# Mutating an Antibody Fv Against a Putative Endonuclease: A Worked Example

The target is a putative endonuclease from Bacteroidota; the sequence shown may be only one of its domains. The binder is an antibody Fv, a heavy-chain and a light-chain variable domain. All structures and binding effects here are computed, at best reasonable guesses, and none has been measured. Numbering runs sequentially along each chain as shown.

Target: MKLFYVYIVECSDKSYYTGFTSNLDKRIVEHNVGTHDNAYTLKRRPVILKWTEQFTDLNPAIAVEKQIKGWSHKKKRHL

Starting design: VH: EVQLVESGGGLVQPGGSLRLSCAASGFSVKYYAIHWVRQAPGKGLEWVAEFLRFPSVTYYADSVKGRFTISADTSKNTAYLQMNSLRAEDTAVYYCAREDFGEGSVGGGTRLGYWGQGTLVTVSS VL: DIQMTQSPSSLSASVGDRVTITCRASQSIDHYLAWYQQKPGKAPKLLIYSGSILQSGVPSRFSGSRSGTDFTLTISSLQPEDFATYYCQQGFDLPLTFGQGTKVEIK

The predicted pose of the binder on its target:
């Protein structure tokens, strides 16, 4: 059974990043070590996980991720 | 096809209560934010409340906080607005709406792409 | 709360006219502004989001632009079906807030 995670991290500049992954622990480590050259989080480390939800179906996870990704940083801060 | 249908409006005295329903089709209220927006006769639009399950949040306008409660029943695919301690200034057409979202860059902000037809609430003594 | 000040409150125009409606935010809202059209007895219809992006199915005669906290909705050539009330809405922060509306009437 494959699991999907939607997550929100708070960045060092108090901005927020919304993401989607099949391996949450690995992805958070990748953000903090700077594995990806063009990541939004690269210059805003360290990041702190603020929220996550686990899904068993891909389509609901994508819908939730896209919806939250559309929120402003200001709206996400209300979490 | 996304559709939203409000019901439950009517005439009520000040201090009374009313529950509005927002029946959804074409999407699940479990995964999409539902908003209530109201419009007093001859006036503009006023945001009232938002419900979302993932993340689990409810937000209210200050004018209704403590008196109104937004909820959903996912088995009926329906959102509700419980309105208590109603006042004359709550008289309005009440719309439920769903956020729209699309491809592209980091957020386009919150916008309401799908609306019901509205249901009229009249609070009169 | 973020106040949205819309002008004019109403205007009269003829078919074919270029119509401009403005909306000013009381503080920065980045680009998070939506425009809605509402006809009598109907729900609002989303026209533009992110200040300038047309919603699917909206005619290209509608456009939006931004300069700082000032936003503009333009109808390049007014059509008979465009007589309605128009609202801006900031989607940057809660509570969501709307301008007071602009009624576009036939001359």
């Amino acid at each position: 059974m494959k699991l999907f995670y939607v997550y929100i991290v708070e960045c060092s500049d108090k901005s927020y990043y919304t993401g989607f992954t099949s391996n949450l622990d690995k992805r958070i480590v990748e953000h903090n070590v700077g594995t990806h050259d063009n990541a939004y989080t690269l210059k805003r480390r360290p990041v702190i996980l603020k929220w996550t939800e686990q899904f068993t179906d891909l389509n609901p996870a994508i819908a939730v991720e896209k919806q939250i990704k559309g929120w402003s940083h200001k709206k996400k801060r209300h979490l | 096809e996304v559709q939203l249908v409000e019901s439950g409006g009517g005439l009520v005295q000040p201090g009374g209560s009313l529950r509005l329903s927002c029946a959804a089709s074409g999407f699940s209220v479990k995964y999409y934010a539902i908003h209530w927006v109201r419009q007093a006769p001859g006036k503009g639009l006023e945001w009232v409340a938002e419900f979302l399950r993932f993340p689990s949040v409810t937000y209210y306008a200050d004018s209704v906080k403590g008196r109104f409660t937004i909820s959903a029943d996912t088995s009926k695919n329906t959102a509700y607005l419980q309105m208590n301690s109603l006042r004359a200034e709550d008289t309005a057409v009440y719309y439920c709406a769903r956020e729209d979202f699309g491809e592209g860059s980091v957020g386009g902000g919150t916008r309401l792409g799908y609306w019901g037809q509205g249901t009229l609430v009249t609070v009169s003594s | 709360d973020i106040q949205m000040t819309q002008s004019p409150s109403s205007l009269s125009a003829s078919v074919g006219d270029r119509v401009t409606i403005t909306c000013r935010a009381s503080q920065s809202i980045d680009h998070y502004l939506a425009w809605y059209q509402q006809k009598p007895g109907k729900a609002p219809k989303l026209l533009i989001y992110s200040g300038s992006i047309l919603q699917s199915g909206v005619p290209s005669r509608f456009s939006g632009s931004r300069s700082g906290t000032d936003f503009t909705l333009t109808i390049s050539s007014l059509q008979p079906e465009d007589f309605a009330t128009y609202y801006c809405q900031q989607g940057f922060d809660l509570p969501l807030t709307f301008g007071q509306g602009t009624k576009v009437e036939i001359k």

The starting design sits on a surface rich in lysine, with aromatic and nonpolar patches between the charges. In the model, heavy-chain Tyr31 and Phe54 pack around target Phe55 and Val64, while heavy-chain Leu52 and Pro55 lie against target Trp71. Heavy-chain Glu50 and Glu99 both form salt bridges with target Lys75. The third heavy-chain loop runs along target residues Lys66 to Gly70, and the light chain covers Ser72, Lys74 and His78. Each step below mutates the best design so far, the incumbent.

Step 1. The mutations are heavy-chain p.Tyr32Gly/light-chain p.Phe92Tyr. Tyr32, in the first heavy-chain loop, packs against target Ala63. Phe92, in the third light-chain loop, packs on target Ser72 and Lys74, and its backbone hydrogen-bonds to Ser72. Predicted affinity after p.Tyr32Gly/p.Phe92Tyr stands far below that of the incumbent, which is kept. The model places neither new residue dependably, so the contacts cannot explain the loss. Glycine does remove an entire aromatic side chain, which may contribute, but the two effects are not separated.

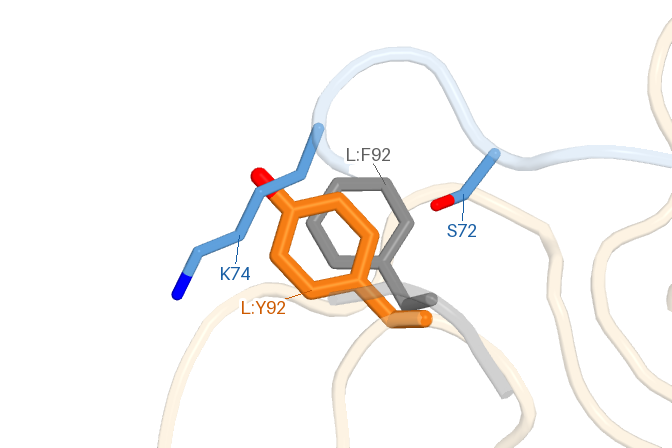
Light-chain p.Phe92Tyr near target Ser72 and Lys74, with the old side chain in gray, the new one in orange and the target in blue. These views use one predicted model apiece and draw its polar contacts as dashes; a bond that most other predictions lack is treated as absent in the text.

Step 2. The mutations are heavy-chain p.Gly107Glu/light-chain p.Leu94Tyr. Gly107, in the third heavy-chain loop, shares a backbone-to-backbone hydrogen bond with target Lys69. Leu94, in the third light-chain loop, packs on target His78. Honestly, the p.Gly107Glu/p.Leu94Tyr mutant looks like an improvement in the prediction, and it becomes the incumbent. Glu107 only grazes its neighbors, while Tyr94 packs on both Lys75 and His78, and heavy-chain Tyr59 gains a hydrogen bond to His78. A larger aromatic side chain plausibly covers more of this edge, though the pair cannot be credited separately.

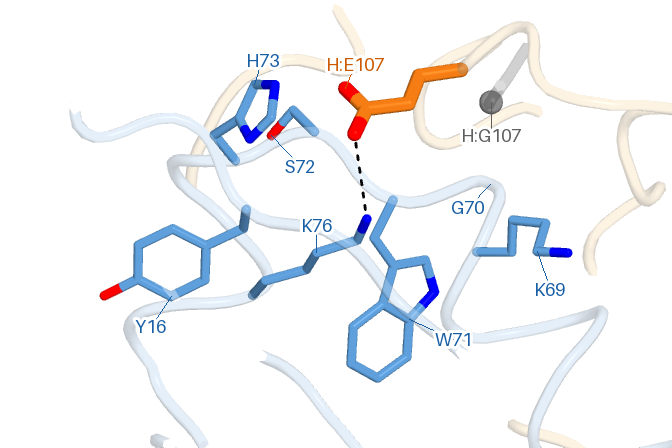
Heavy-chain p.Gly107Glu among target Tyr16, Lys69, Gly70, Trp71, Ser72, His73 and Lys76.

Step 3. The mutations are heavy-chain p.Tyr32Trp/p.Phe101Gln. Tyr32 packs on target Ala63; Phe101, in the third heavy-chain loop, packs on target Lys66 and Gln67. Predicted binding after p.Tyr32Trp/p.Phe101Gln is about the same, and the incumbent stays. Trp32 reaches Gln67 as well as Ala63, whereas Gln101 keeps only Lys66. The wider aromatic ring may offset the contact lost at position 101, but the pair does not prove it.

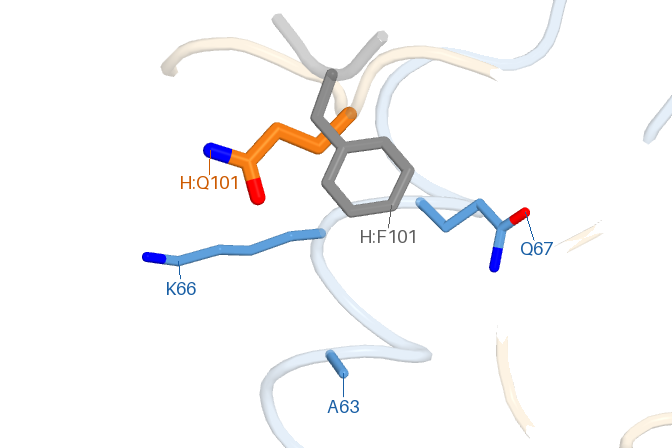
Heavy-chain p.Phe101Gln beside target Ala63, Lys66 and Gln67.

Step 4. The mutations are heavy-chain p.Tyr59Leu/light-chain p.Phe92Tyr. Tyr59, in the second heavy-chain loop, packs on target His78 and hydrogen-bonds to both its side chain and its backbone. Phe92 holds Ser72 and Lys74 as before. Predicted affinity after p.Tyr59Leu/p.Phe92Tyr stands far below that of the incumbent, which remains. Leu59 still packs on His78 but has no polar group with which to hydrogen-bond, a likely part of the cost. Tyr92 keeps the contacts of Phe92, so its share is unclear.

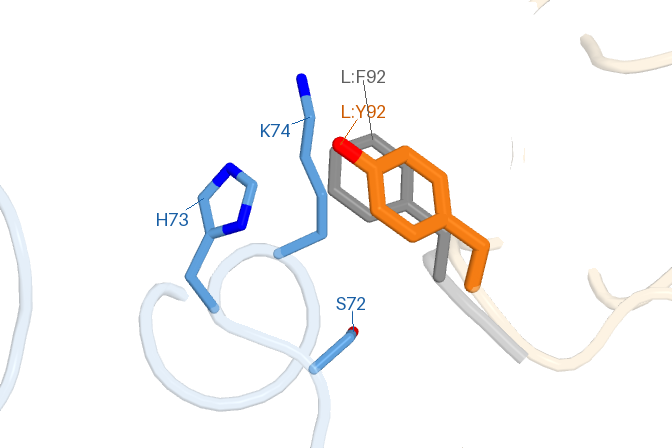
Light-chain p.Phe92Tyr near target Ser72, His73 and Lys74.

Step 5. The mutation is heavy-chain p.Leu52Val. Leu52, in the second heavy-chain loop, packs on target Trp71. Honestly, the p.Leu52Val mutant looks like an improvement in the prediction, and it is carried forward as the incumbent. Val52 still packs on Trp71. Around it, heavy-chain Phe54 gains packing on Trp51 and Val64, and Pro55 exchanges Val64 for Trp71. The smaller side chain may leave its neighbors room to settle against the tryptophans.

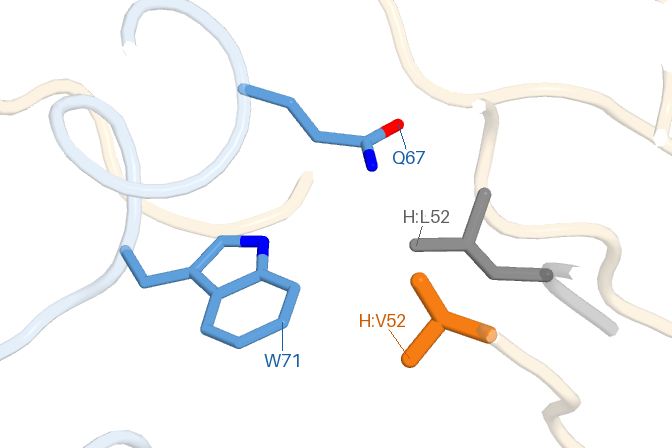
Heavy-chain p.Leu52Val beside target Gln67 and Trp71.

Step 6. The mutations are heavy-chain p.Phe101Val/light-chain p.Phe92Asp. Phe101 packs on target Lys66 and Gln67; Phe92 packs on Ser72, His73 and Lys74, with its backbone hydrogen bond to Ser72. Predicted binding after p.Phe101Val/p.Phe92Asp is about the same, so the incumbent stays. Val101 keeps both contacts. Asp92 adds a hydrogen bond to Ser72 and a salt bridge with Lys74, but neighboring light-chain Asp93 gives up its own salt bridge with that lysine. Heavy-chain Tyr31 also loses its backbone hydrogen bond to Gln67. These contacts alone do not settle what each mutation contributes.

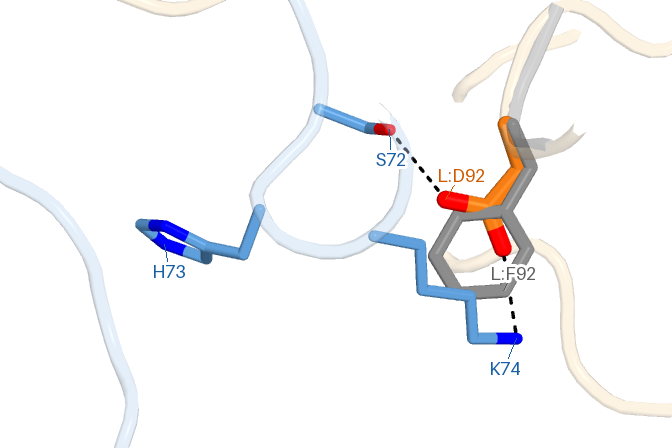
Light-chain p.Phe92Asp near target Ser72, His73 and Lys74.

Step 7. The mutation is heavy-chain p.Ala33Ser. Ala33, in the first heavy-chain loop, makes a backbone hydrogen bond to target Gln67. Predicted affinity after p.Ala33Ser stands far below that of the incumbent, which is retained. Ser33 preserves that hydrogen bond, yet heavy-chain Pro55 loses its packing on Trp51, Ile68 and Trp71. The small added polar group may disturb a tightly packed, nonpolar neighborhood.

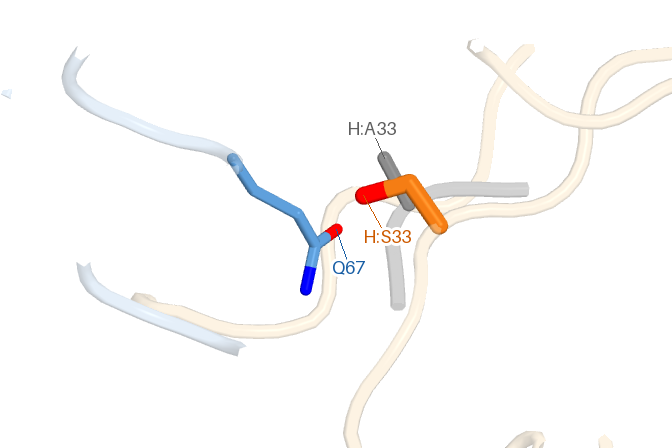
Heavy-chain p.Ala33Ser beside target Gln67.

Step 8. The mutation is heavy-chain p.Gly108Arg. Gly108, in the third heavy-chain loop, makes only slight contact with target Gly70. Honestly, the p.Gly108Arg mutant looks like a step backward in the prediction, and the incumbent holds. Arg108 gains a backbone-to-backbone hydrogen bond with Gly70, and heavy-chain Glu103 gains a salt bridge with Lys66, but neither rescues the design. A bulky positive charge is probably unwelcome on so lysine-rich a surface.

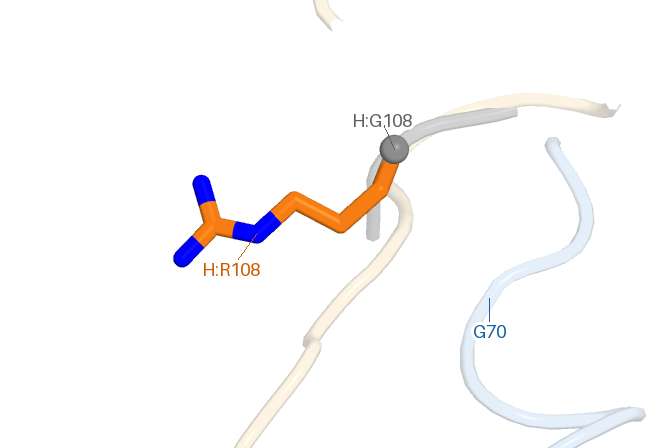
Heavy-chain p.Gly108Arg beside target Gly70.

Step 9. The mutations are heavy-chain p.Tyr31Arg/p.Gly109Pro. Tyr31, in the first loop, packs on target Phe55, Pro60 and Val64, and its backbone hydrogen-bonds to Gln67. Gly109, in the third loop, shares a backbone-to-backbone hydrogen bond with target Gly70. Predicted binding after p.Tyr31Arg/p.Gly109Pro is much weaker, and the incumbent stays. Neither replacement has a trustworthy modelled position. Arginine puts charge where an aromatic ring met a nonpolar patch, a plausible but unisolated cause.

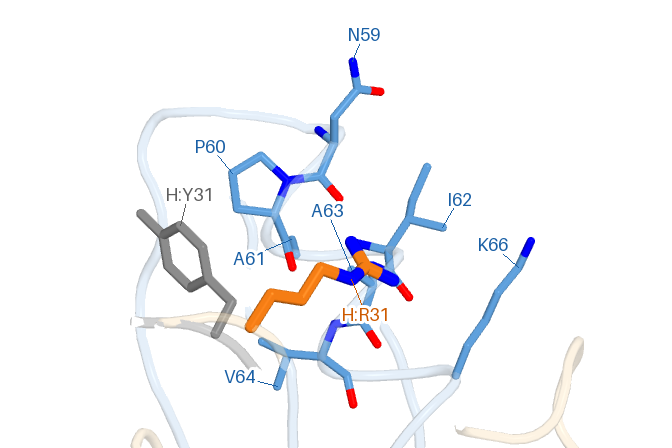
Heavy-chain p.Tyr31Arg, laid onto the earlier design's pose, near target Asn59, Pro60, Ala61, Ile62, Ala63, Val64 and Lys66.

Step 10. The mutations are heavy-chain p.Ala33Ser/p.Gly108Ser. Ala33 supplies its backbone hydrogen bond to target Gln67, and Gly108 lightly touches Gly70. Predicted affinity after p.Ala33Ser/p.Gly108Ser stands far below that of the incumbent, which is unchanged. Ser33 keeps its bond and Ser108 gains one, backbone to backbone, with Gly70. Pro55 again loses packing, on Ile68 and Trp71, and Tyr59 loses its hydrogen bond to His78. Since p.Ala33Ser alone is already predicted to be very costly, it probably explains much of this result.

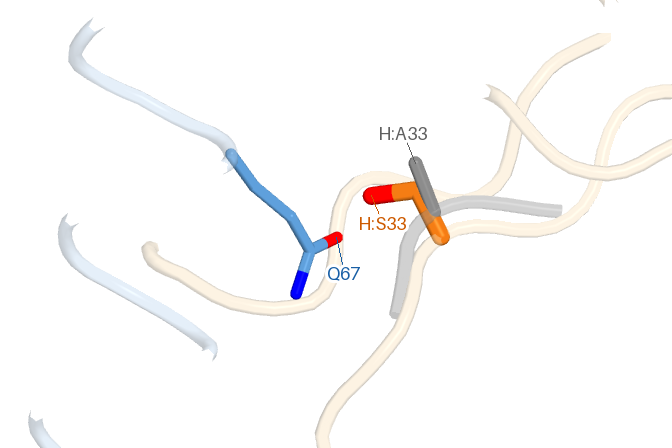
Heavy-chain p.Ala33Ser beside target Gln67.

Step 11. The mutations are heavy-chain p.Gly109Glu/light-chain p.Phe92Trp. Gly109 has its backbone pairing with target Gly70; Phe92 packs on Ser72, His73 and Lys74 and hydrogen-bonds to Ser72 through its backbone. Honestly, the p.Gly109Glu/p.Phe92Trp mutant looks like a large step backward in the prediction, and the incumbent stands. The model finds no reliable position for either residue. Both are bulkier than what they replace, so crowding is possible, but no contact confirms it.

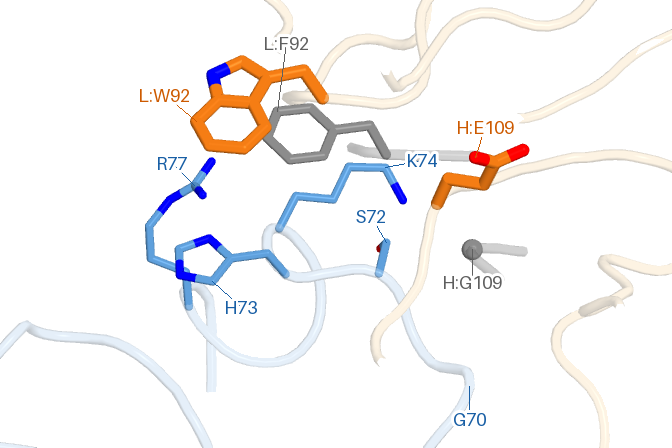
Heavy-chain p.Gly109Glu and light-chain p.Phe92Trp near target Gly70, Ser72, His73, Lys74 and Arg77.

Step 12. The mutations are heavy-chain p.Glu103Asp/light-chain p.Phe92Asp. Glu103, in the third heavy-chain loop, just brushes target Lys66; Phe92 makes the contacts described in the previous step. Predicted binding after p.Glu103Asp/p.Phe92Asp is stronger, and this design becomes the incumbent. Asp103 still barely meets Lys66. Asp92 hydrogen-bonds to Ser72 and forms a salt bridge with Lys74, while light-chain Ser28 adds a backbone hydrogen bond to Lys74. Asp93 loses its salt bridge there. An acid suits a lysine, but Asp92 made the same contacts in Step 6 without a gain, so its partner mutations may matter too.

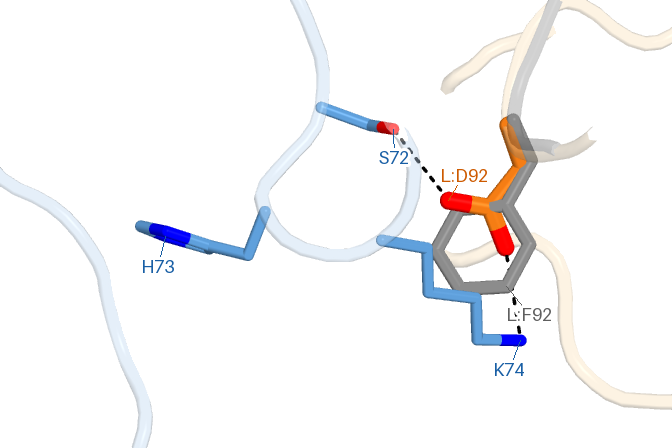
Light-chain p.Phe92Asp near target Ser72, His73 and Lys74.

Step 13. The mutations are heavy-chain p.Thr110Asp/p.Gly113Ala. Thr110, in the third loop, hydrogen-bonds to target Lys75; Gly113 has no lasting target contact. Predicted affinity after p.Thr110Asp/p.Gly113Ala stands below that of the incumbent, which is kept. Asp110 packs on Lys75 and forms a salt bridge with it, Ala113 remains without contact, and Tyr32 loses Ala63. Glu50 and Glu99 already engage Lys75, so a third acid may add more repulsion than attraction.

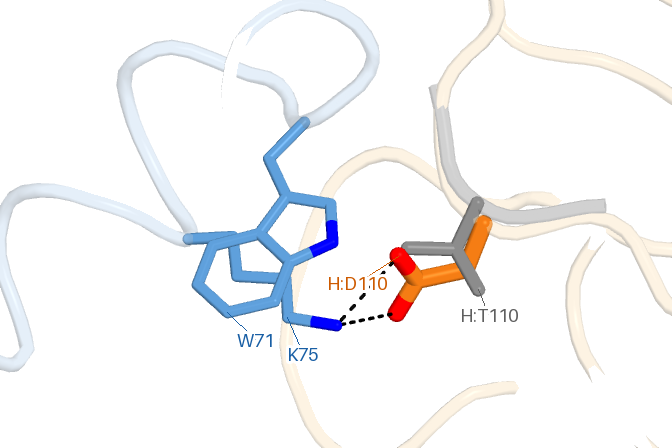
Heavy-chain p.Thr110Asp near target Trp71 and Lys75.

Step 14. The mutations are light-chain p.Tyr32Phe/p.Tyr94Leu. Tyr32, in the first light-chain loop, packs on target Ser72; Tyr94 packs on Lys75 and His78. Honestly, the p.Tyr32Phe/p.Tyr94Leu mutant looks like a wash in the prediction, and the incumbent remains. Phe32 keeps Ser72, and Leu94 keeps only His78. Elsewhere, hydrogen bonds from Tyr31 and Tyr59 disappear while Phe54 and Glu107 gain packing. The contacts give no clear reason for the even result.

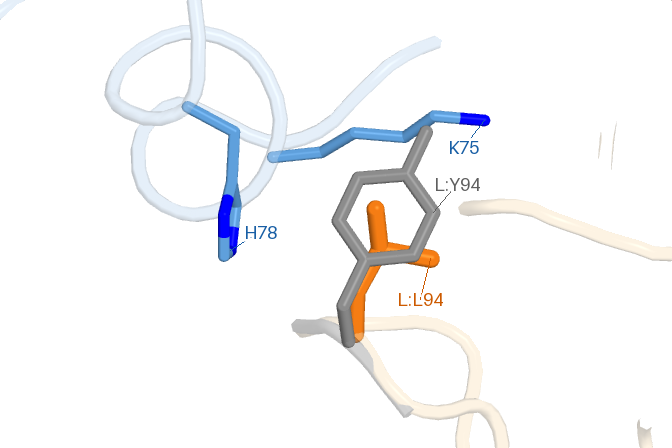
Light-chain p.Tyr94Leu beside target Lys75 and His78.

Step 15. The mutations are heavy-chain p.Gly108Val/p.Thr110Asp. Gly108 lightly touches target Gly70, and Thr110 hydrogen-bonds to Lys75. Predicted binding after p.Gly108Val/p.Thr110Asp is weaker, leaving the incumbent in place. Val108 packs on Gly70 and pairs with it backbone to backbone; Asp110 again forms its salt bridge with Lys75. Crowded negative charge around that lysine remains a reasonable suspicion, though Val108 could share the blame.

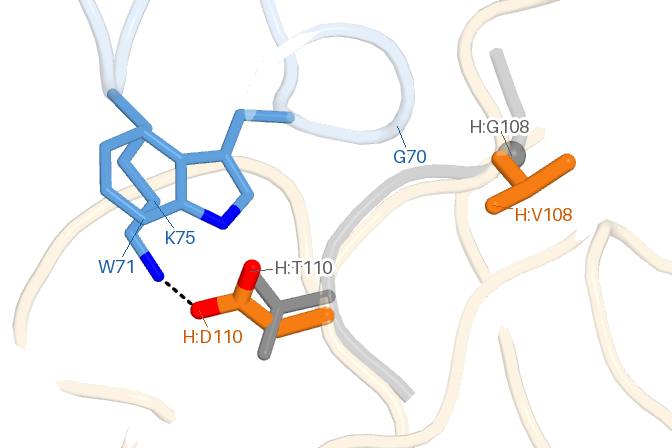
Heavy-chain p.Thr110Asp and p.Gly108Val near target Gly70, Trp71 and Lys75.

Step 16. The mutations are heavy-chain p.Val106Tyr/p.Thr110Asp. Val106, in the third loop, hardly meets target Gly70, and Thr110 holds Lys75 by its hydrogen bond. Predicted affinity after p.Val106Tyr/p.Thr110Asp stands below that of the incumbent, which stays. Tyr106 only skims Lys69 and Gly70 despite its size. Asp110 repeats its salt bridge, and Glu107 gains contacts with Trp71, Ser72 and His73. The same excess of acid near Lys75 may be at work.

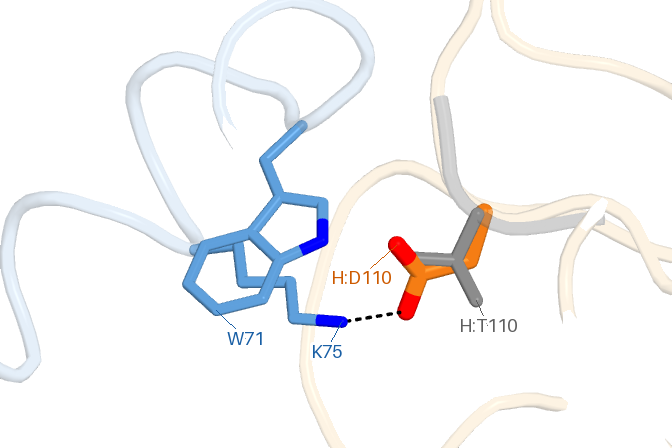
Heavy-chain p.Thr110Asp near target Trp71 and Lys75.

Step 17. The mutation is heavy-chain p.Glu99Ile. Glu99, at the start of the third loop, forms a salt bridge with target Lys75 and a hydrogen bond to Trp71. Honestly, the p.Glu99Ile mutant looks like a step backward in the prediction, and the incumbent is retained. Ile99 packs on Gln67 instead, and Tyr59 loses its hydrogen bond to His78. A nonpolar side chain cannot replace the charge pairing with Lys75, the likeliest reason for the loss.

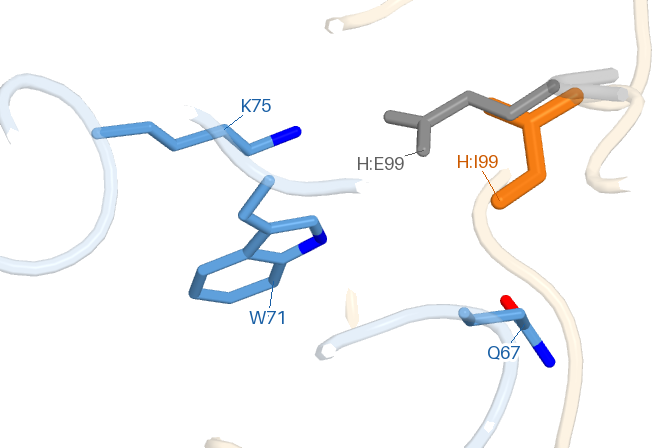
Heavy-chain p.Glu99Ile near target Gln67, Trp71 and Lys75.

The best design is therefore the one from Step 12. It carries heavy-chain p.Leu52Val/p.Glu103Asp/p.Gly107Glu and light-chain p.Phe92Asp/p.Leu94Tyr, and its predicted binding is far stronger than that of the starting design.

Final design: VH: EVQLVESGGGLVQPGGSLRLSCAASGFSVKYYAIHWVRQAPGKGLEWVAEFVRFPSVTYYADSVKGRFTISADTSKNTAYLQMNSLRAEDTAVYYCAREDFGDGSVEGGTRLGYWGQGTLVTVSS VL: DIQMTQSPSSLSASVGDRVTITCRASQSIDHYLAWYQQKPGKAPKLLIYSGSILQSGVPSRFSGSRSGTDFTLTISSLQPEDFATYYCQQGDDYPLTFGQGTKVEIK

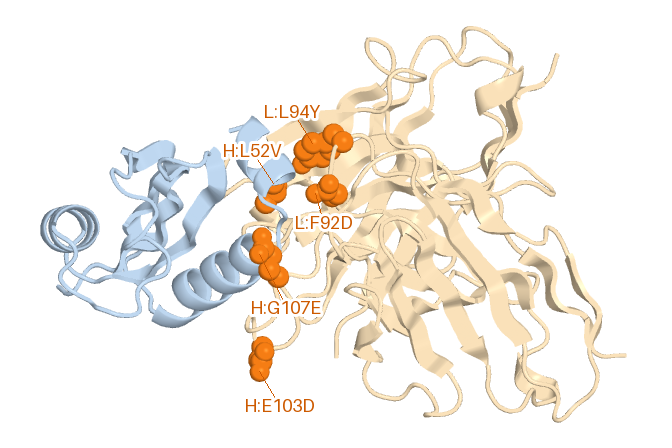
The whole final complex, with the target in pale blue, the binder in pale orange and the side chains that differ from the start as orange spheres.

What does this target want from a binder? The predictions favor a heavy chain that combines acids for Lys75 with compact, nonpolar packing around Trp71. Glu99 is worth keeping, since its loss alone is costly; Glu50 makes a similar salt bridge but is untested. Position 52 favors valine over leucine, and position 33 favors alanine over serine. Tyr31 and Tyr59 look valuable for their aromatic packing and hydrogen bonds, though each was replaced only alongside another mutation. Positions 32 and 101 appear more tolerant: tryptophan at 32 paired with glutamine at 101 holds level, as does valine at 101 paired with light-chain Asp92.

On the light chain, position 92 can use an acid facing Lys74, while tyrosine and tryptophan there appear only in much weaker pairs. Position 94 accepts tyrosine or leucine against His78, with no firm preference.

The predictions advise against adding an acid at heavy-chain position 110, where all three pairs containing aspartate lose ground despite a new salt bridge. They also favor leaving glycine at positions 108 and 109. Arginine at 108 is worse by itself; the other replacements at these two positions were tested only in pairs, all of them weaker. The broader lesson is that a new contact is no guarantee of a better design: what it displaces, and the charge already around it, count as well.